# Shaping a nanobody against a GFA family protein

The target, a GFA family protein from Enterobacteriaceae: MDIKLSGGCLCGLIRFTAINPVSTHSCSCDKCQKHSGCQTAVWLEFHSADVEWTGEGGIPSLYRSSETSSRAFCPRCGSSMGAIDDAPVTALLSGAFDHNECLIFSPQSHSFQDMKPDWWRKIMPDTAS

The starting nanobody: QVQLQESGGGLVQAGGSLRLSCAASGSTSSIYRMGWYRQAPGKEREFVATIFSGGSAVYADSVKGRFTISRDNAKNTVYLQMNSLKPEDTAVYYCAVIDLERYSGPGDPSYWGQGTQVTVSS

Co-folded model of the target and the binder:
Amino acid sequence: MDIKLSGGCLCGLIRFTAINPVSTHSCSCDKCQKHSGCQTAVWLEFHSADVEWTGEGGIPSLYRSSETSSRAFCPRCGSSMGAIDDAPVTALLSGAFDHNECLIFSPQSHSFQDMKPDWWRKIMPDTAS
Amino acid sequence: QVQLQESGGGLVQAGGSLRLSCAASGSTSSIYRMGWYRQAPGKEREFVATIFSGGSAVYADSVKGRFTISRDNAKNTVYLQMNSLKPEDTAVYYCAVIDLERYSGPGDPSYWGQGTQVTVSS
């Protein structure tokens, strides 16, 4: 009955469940691009206590990317999973979720507008209606 | 383009209290989280507390029950009420914000303050 979100890596070694998303944001900065391999990353943030790692691989592998945060990934298949903030917040990439089409996955904001890819405008729906 | 101004540090005896303030100015409309980190000499910077724009707060285990973070959204100011202070709380305390326009990844503050010294004598 509770809204429980689920997801995992490409190969299935790393799996998770998560509840009570705090926020959804997108970012095209170069760090997020290098981490995700995509020109835009969409993050869902959760308090870390609201995320359970349920797969055979347990907790994902971590790369300490700053003094305050680590980037999370699957050690077997390389899927980027998210990031773990020392202010115990876990952010998960929207692409890792099993069902990611509902409104909660729509970003509330986009950061680094000056790094937004030029092609975004070209793929926006035509509003000449 | 956020500037952070910290105040309220000082010297206090163990068991005492201090209240830190951090005022954000400039382009503040997109501030998502405000919080505090601390760094003791010879140690790594560590998380203390953060408060989201909606008012929910998160604390490090070492300060739960003793420290309270709050914010005044109208003033873009975050406060850290530190009670029952211990010598191990001695550190430079840094204000940090995450601004949604400069969100470069989860848990990476967009701006840092200069720091304010807190010294707790035994």

The site spans target strands carrying His25, Trp43 and Glu45, a helical patch around Lys31, and loops bearing Thr68, Pro88 and Phe112. The nanobody reaches it mostly through CDR3, helped by CDR1, CDR2 and the framework.

Every structure and binding effect here is computed, not measured. Numbering runs sequentially along each chain, without an antibody scheme. Each round mutates the incumbent, the best nanobody so far.

## CDR3 and the target's strands

Q: Round 1 mutates Glu101 to Asn, Arg102 to Gly and Pro106 to Tyr. Glu101 pairs backbones with target Phe112, Arg102 forms a salt bridge with target Asp114, and Pro106 rests on target Trp43, Ala83 and Ala91. Where is the variant predicted to land relative to the incumbent?

A: Below it. The backbone pairing and salt bridge vanish. Tyr106 hydrogen-bonds to target Glu45 while the nanobody's Tyr103 loses that bond, suggesting the rings compete.

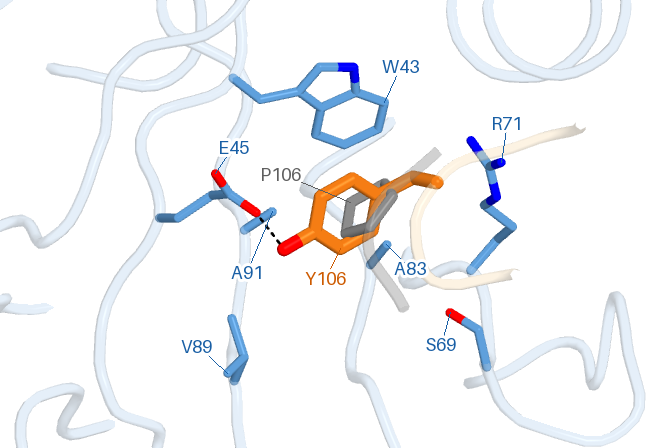
Pro106 to Tyr near target Trp43, Glu45 and Ala91, with the old side chain gray, the new one orange and target residues blue. Each close-up shows one of several predicted models, with close polar atoms joined by dashes; some don't hold up in repeat predictions, and the text doesn't count them.

Q: Round 2 mutates Val58 to Ile, Tyr103 to Arg and Ser104 to Arg. Val58 touches target Pro88, Tyr103 target His25, Trp43 and Glu45, and Ser104 target Arg71 and Phe112. Which way does predicted affinity move?

A: Upward, making this the incumbent. Ile58 adds contact with target His47, while Arg103 and Arg104 form salt bridges with target Glu45 and Asp30. Complementary charge may help, though no mutation is isolated.

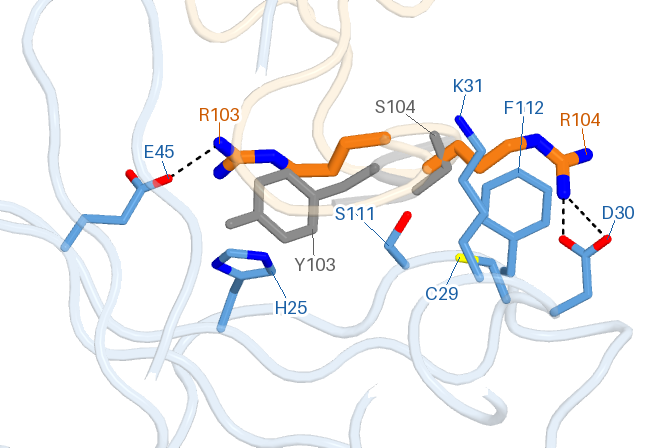
Tyr103 to Arg and Ser104 to Arg, with target Asp30, Glu45 and Phe112.

Q: Round 3 mutates Leu100 to Phe, Glu101 to Gln and Arg104 to Val. Leu100 grazes target Ser109, Glu101 pairs with target Phe112, and Arg104 reaches target Cys29, Asp30 and Lys31. Is the binder predicted to improve?

A: It appears not; binding worsens. Phe100 meets target Ser109 and Ser111, and Gln101 keeps the pairing. Short, neutral Val104 loses target Cys29 and Asp30, a possible cost.

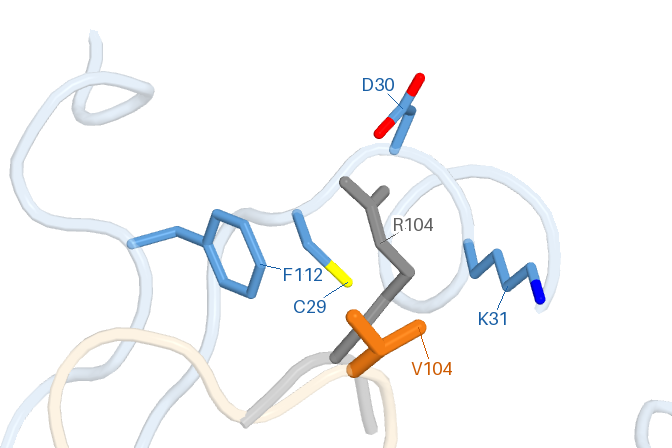
Arg104 to Val, with target Cys29, Asp30, Lys31 and Phe112.

Q: Round 4 mutates only Glu101 to Ser, where the backbone hydrogen-bonds to target Phe112. Would predicted binding be worse or better?

A: Worse. The backbone bond survives, so the contacts leave this unexplained.

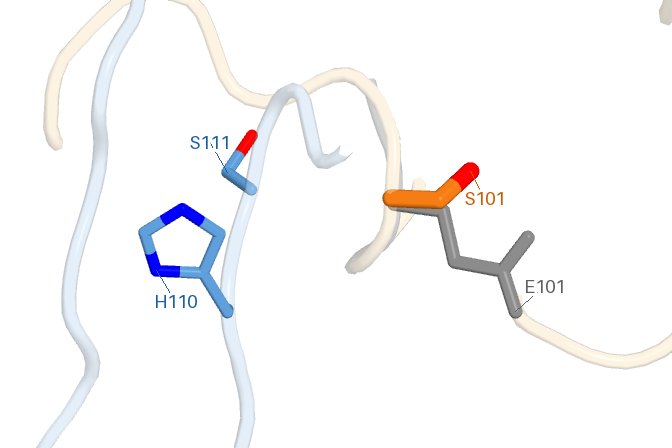
Glu101 to Ser, beside target His110 and Ser111.

## CDR3 between the target's Lys31 and Phe112

Q: Round 5 mutates Glu101 to Leu, Arg102 to Thr and Asp108 to Trp. The first two hold target Phe112 and Asp114, while Asp108 bonds to target Lys31, Ser66 and Thr68. Where does the prediction place this variant?

A: Far below the incumbent. Leu101 and Thr102 only brush target Phe112, and Trp108 replaces polar bonds with packing. Losing anchors on both sides of the loop probably explains the drop.

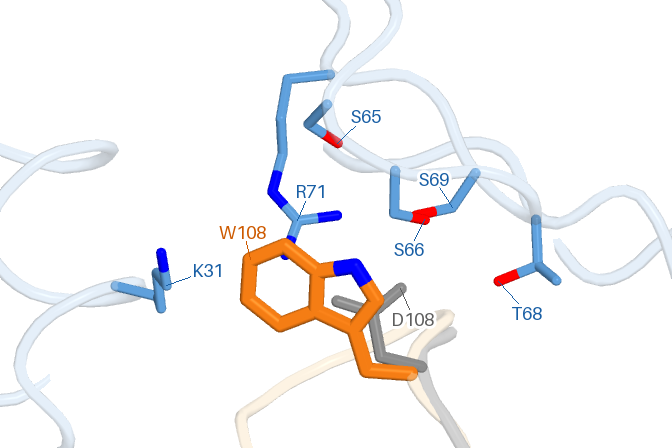
Asp108 to Trp, with target Lys31, Ser66 and Thr68.

Q: Round 6 mutates Glu101 to Gln, Arg103 to Tyr and Arg104 to Pro. Glu101 pairs with target Phe112, and the arginines bridge to target Glu45 and Asp30. Which way does predicted affinity move?

A: Nowhere much, and the incumbent stays. Gln101 keeps the pairing, Tyr103 hydrogen-bonds to target Glu45, and Pro104 lies against target Phe112. Neither salt bridge seems indispensable in this combination.

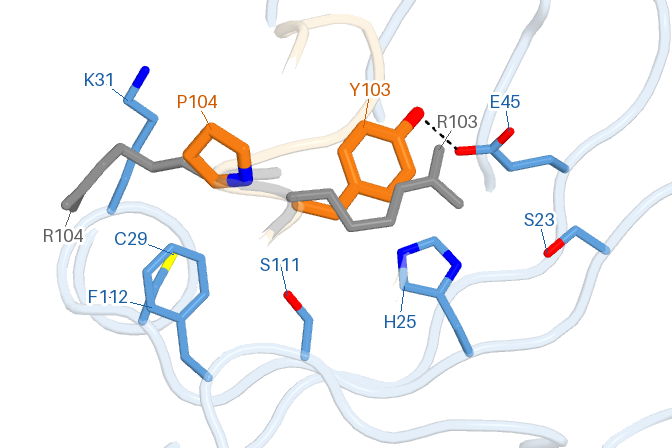
Arg103 to Tyr and Arg104 to Pro, with target His25, Glu45 and Phe112.

Q: Round 7 mutates Ile58 to Val, Arg103 to Tyr and Pro106 to Tyr. Ile58 touches target His47 and Pro88, Arg103 target His25 and Glu45, and Pro106 target Trp43, Ala83 and Ala91. Is an improvement predicted?

A: It appears not; binding weakens. Val58 loses target His47, and Tyr103 still bonds to target Glu45. Tyr106 abandons target Trp43 and Ala91 for Cys32 and Arg71, perhaps too large for proline's niche.

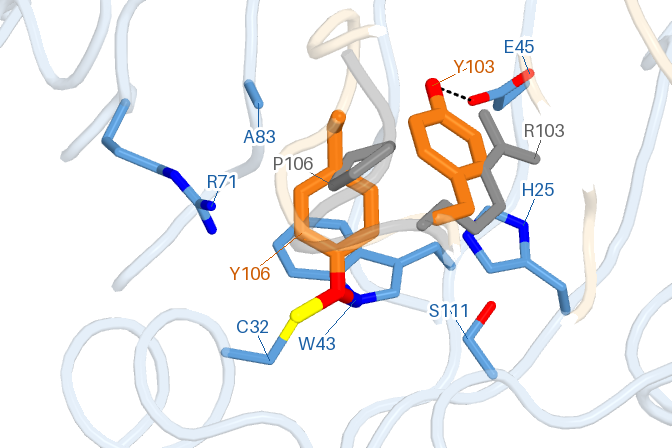
Pro106 to Tyr and Arg103 to Tyr, with target Cys32, Trp43, Glu45 and Arg71.

Q: Round 8 mutates Leu100 to Tyr, Arg102 to Tyr and Arg103 to Ala. Leu100 skims target Ser109, and the arginines bridge to target Asp114 and Glu45. Would modelled binding be worse or better?

A: Worse. Tyr100 gains target His25, Ser109 and Ser111, but Tyr102 and Ala103 make only glancing contact. Their lost packing and charge pairs plausibly outweigh the gain.

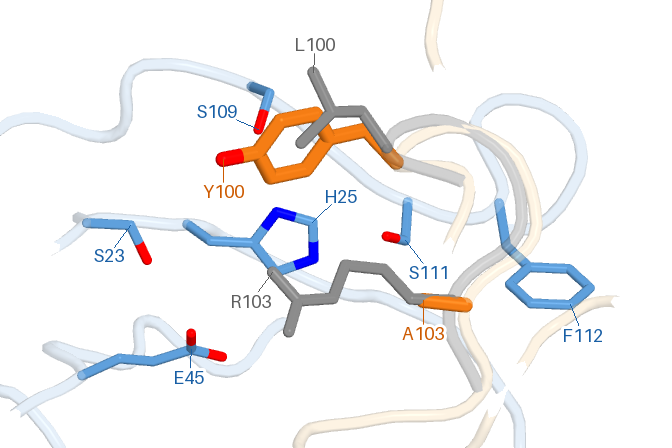
Arg103 to Ala and Leu100 to Tyr, with target His25, Glu45 and Ser109.

Q: Round 9 mutates only Arg103 to Met. The arginine leans on target His25, bridges to Glu45 and bonds through its backbone to Ser111. Where is the variant expected to land?

A: On par, so the incumbent stays. Met103 keeps target His25 and Ser111 without the salt bridge, suggesting that a long side chain can serve here without charge.

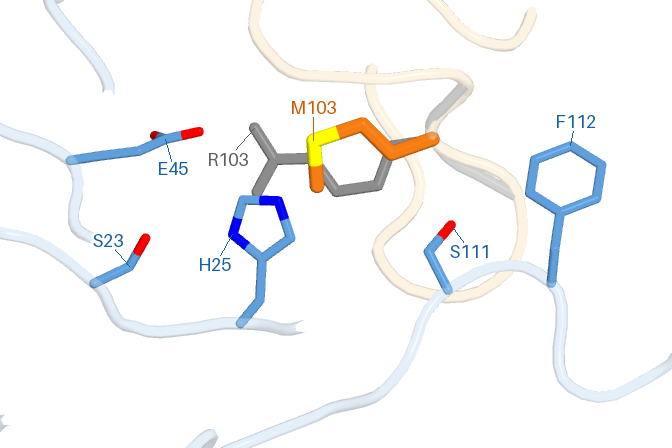
Arg103 to Met, with target His25, Glu45 and Ser111.

Q: Round 10 mutates Glu101 to Asp, Arg104 to Thr and Pro106 to Tyr. The old residues engage target Phe112, Asp30 and Trp43, respectively. Which way does predicted affinity move?

A: Sharply downward. No reliable bound arrangement emerges, so contacts cannot identify a cause.

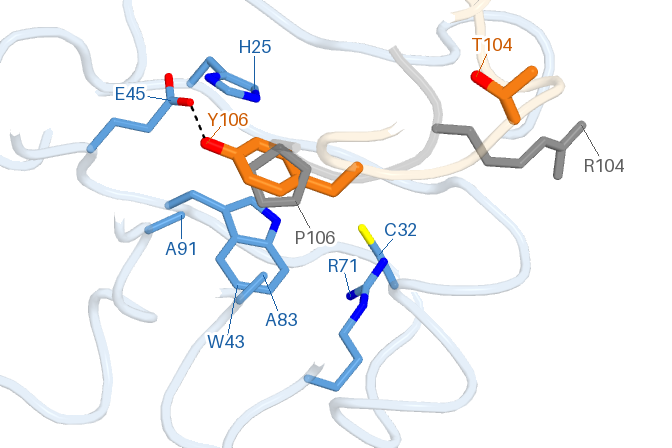
Pro106 to Tyr and Arg104 to Thr, with target Cys32, Trp43 and Arg71.

Q: Round 11 mutates Phe52 to Met, Arg103 to Tyr and Pro106 to Leu. Phe52 grazes target His47, Arg103 bridges to target Glu45, and Pro106 nestles against target Trp43, Ala83 and Ala91. Is the binder predicted to improve?

A: It appears not; binding is far worse. Met52 finds target Val22 and Tyr103 bonds to target Glu45, but Leu106 loses target Trp43 and Ala91. The nanobody's Asp108 also releases target Lys31, hinting that proline's rigid ring shapes the loop.

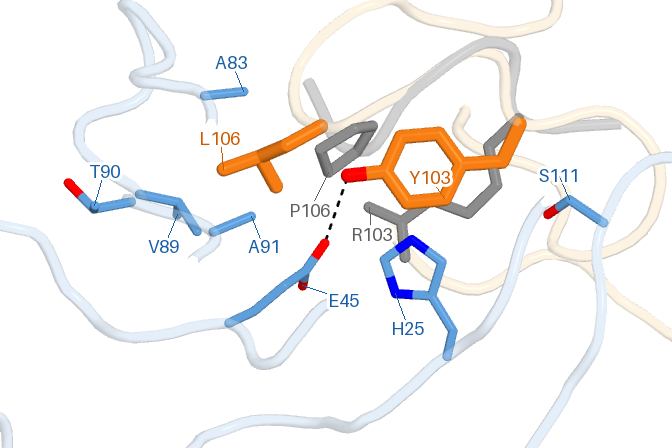
Pro106 to Leu and Arg103 to Tyr, with target Glu45, Ala83 and Ala91.

Q: Round 12 mutates Leu100 to Ile, Arg103 to Met and Pro109 to Ile. Leu100 brushes target Ser109, Arg103 contacts target His25 and Glu45, and Pro109 touches target Thr68. Would predicted binding be worse or better?

A: Better, giving a new incumbent. Ile100 fits against target His25 and Ser109 and bonds through its backbone to Ser111. Met103 keeps target His25, and Ile109 keeps target Thr68. Since Met103 alone is neutral, one or both isoleucines probably contribute, perhaps because their branched side chains favor an extended backbone.

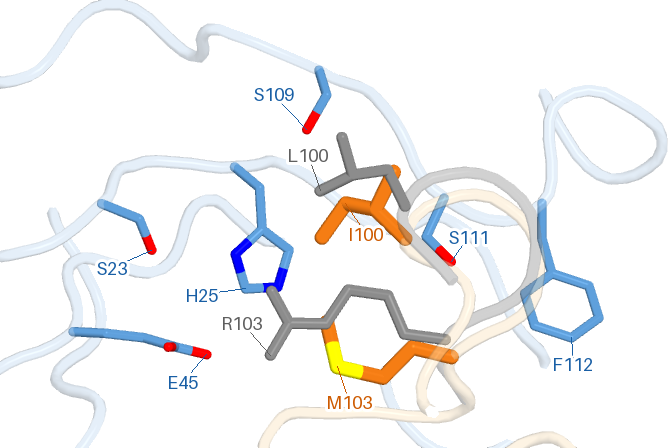
Arg103 to Met and Leu100 to Ile, with target His25, Ser109 and Ser111.

Q: Round 13 mutates Tyr32 to Leu, Ile100 to Tyr and Asp108 to Glu. Tyr32 hydrogen-bonds to target Ser23 and Glu45, Ile100 touches target His25, and Asp108 bonds to target Lys31, Ser66 and Ser69. Where is the variant predicted to land?

A: Below the incumbent. Leu32, lacking a hydroxyl, makes no lasting contact, and Tyr100 loses target His25. The longer Glu108 keeps the salt bridge but not the serine bonds. Any of these losses could matter.

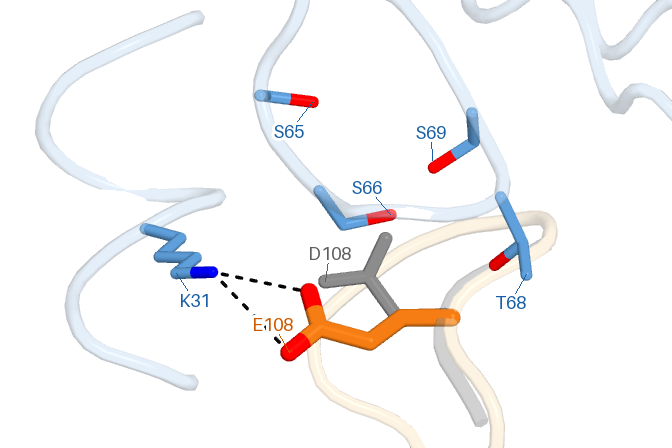
Asp108 to Glu, with target Lys31, Ser66 and Ser69.

## CDR2 and the target's His47

Q: Round 14 mutates only Ile58 to Gly, removing a side chain that contacts target His47 and Pro88. Which way does predicted affinity move?

A: Upward, and this becomes the incumbent. Gly58 hardly touches anything, but the nanobody's Phe52 now lies against target His47 and Val89, and its Ser56 hydrogen-bonds to that histidine. Extra room or flexibility probably lets CDR2 settle closer.

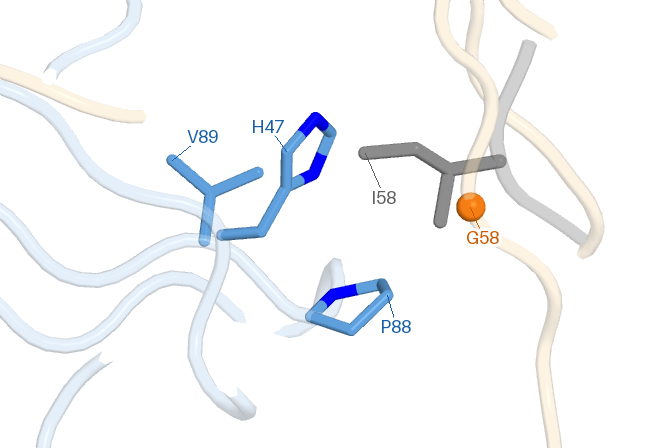
Ile58 to Gly, with target His47, Pro88 and Val89.

Q: Round 15 mutates Gly58 to Asp, Arg102 to Asn and Gly105 to Val. The glycines skim target Pro88 and Cys32, respectively, and Arg102 holds target Phe112 and Asp114. Is an improvement predicted?

A: It appears not; binding worsens. Asp58 bonds to target His47 and Val105 meets target Lys31, Cys32 and His35, but Asn102 loses the salt bridge. Nanobody residues 101 and 104 also lose backbone bonds, so Val105 may be displacing the loop.

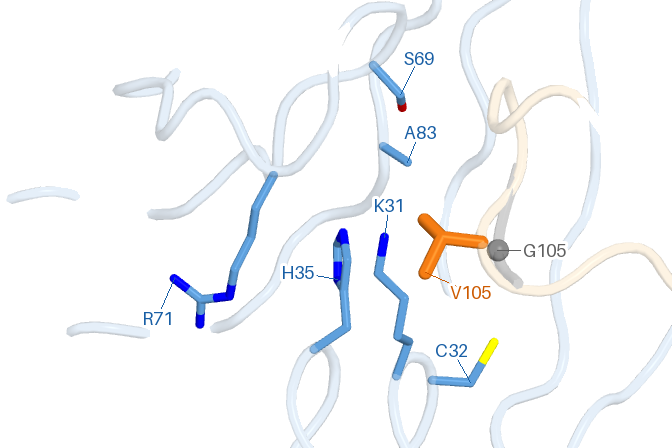
Gly105 to Val, with target Lys31, Cys32 and His35.

Q: Round 16 mutates only Gly58 to Arg, at a position just grazing target Pro88. Would modelled binding be worse or better?

A: Worse. Arg58 hydrogen-bonds to target His47, while the nanobody's Ser56 loses its own bond there. The long side chain seems to displace a neighbor without sufficient return.

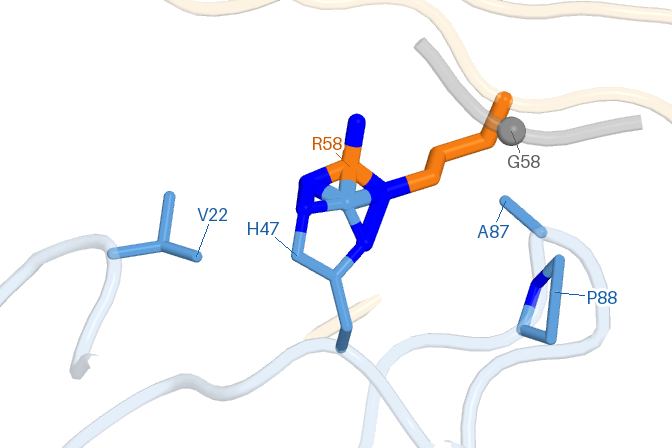
Gly58 to Arg, with target His47 and Pro88.

Q: Round 17 mutates Gly58 to Ala, Glu101 to Gln and Asp108 to Gly. Gly58 brushes target Pro88, Glu101 bonds to target Ser111 and Phe112, and Asp108 to target Lys31 and Ser66. Where is the variant predicted to land?

A: Below the incumbent. Ala58 touches target Pro88, Gln101 keeps only target Phe112, and Gly108 holds nothing steadily. Nearby CDR3 contacts also disappear, suggesting that the aspartate anchors this stretch.

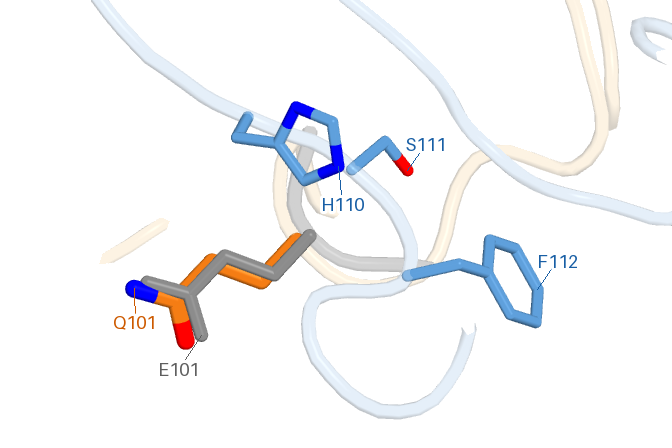
Glu101 to Gln, with target His110, Ser111 and Phe112.

## What this target wants

The best design, from round 14, is predicted to bind far better than the start, with a confidently modelled interface. It carries Val58 to Gly, Leu100 to Ile, Tyr103 to Met, Ser104 to Arg and Pro109 to Ile.

Its sequence: QVQLQESGGGLVQAGGSLRLSCAASGSTSSIYRMGWYRQAPGKEREFVATIFSGGSAGYADSVKGRFTISRDNAKNTVYLQMNSLKPEDTAVYYCAVIDIERMRGPGDISYWGQGTQVTVSS

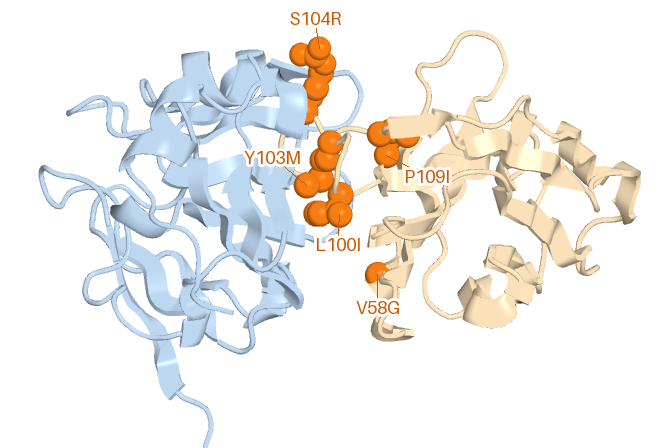
The final complex, with the target pale blue, the nanobody pale orange and side chains that differ from the start as orange spheres.

The predictions favor a CDR3 that bonds along target Ser111 and Phe112, with Ile100 and a long side chain at 103 against target His25. They favor compact Pro106 against target Trp43, and charged anchors: Arg102 for target Asp114, Asp108 for target Lys31 and, less strictly, Arg104 for target Asp30. Glu101 is preferred to serine, for unclear reasons.

In CDR2 they favor glycine at 58, letting Phe52 and Ser56 reach target His47. The nanobody's Tyr32 supplies a hydroxyl to target Ser23 and Glu45, while Ile109 and framework aromatics meet target Thr68 and Pro88.

The predictions discourage bulk at nanobody positions 58, 105 and 106, and replacing Arg102 or Asp108, although of these only position 58 is tested alone. An added contact can cost a neighbor its own, so each mutation is best judged across the whole loop.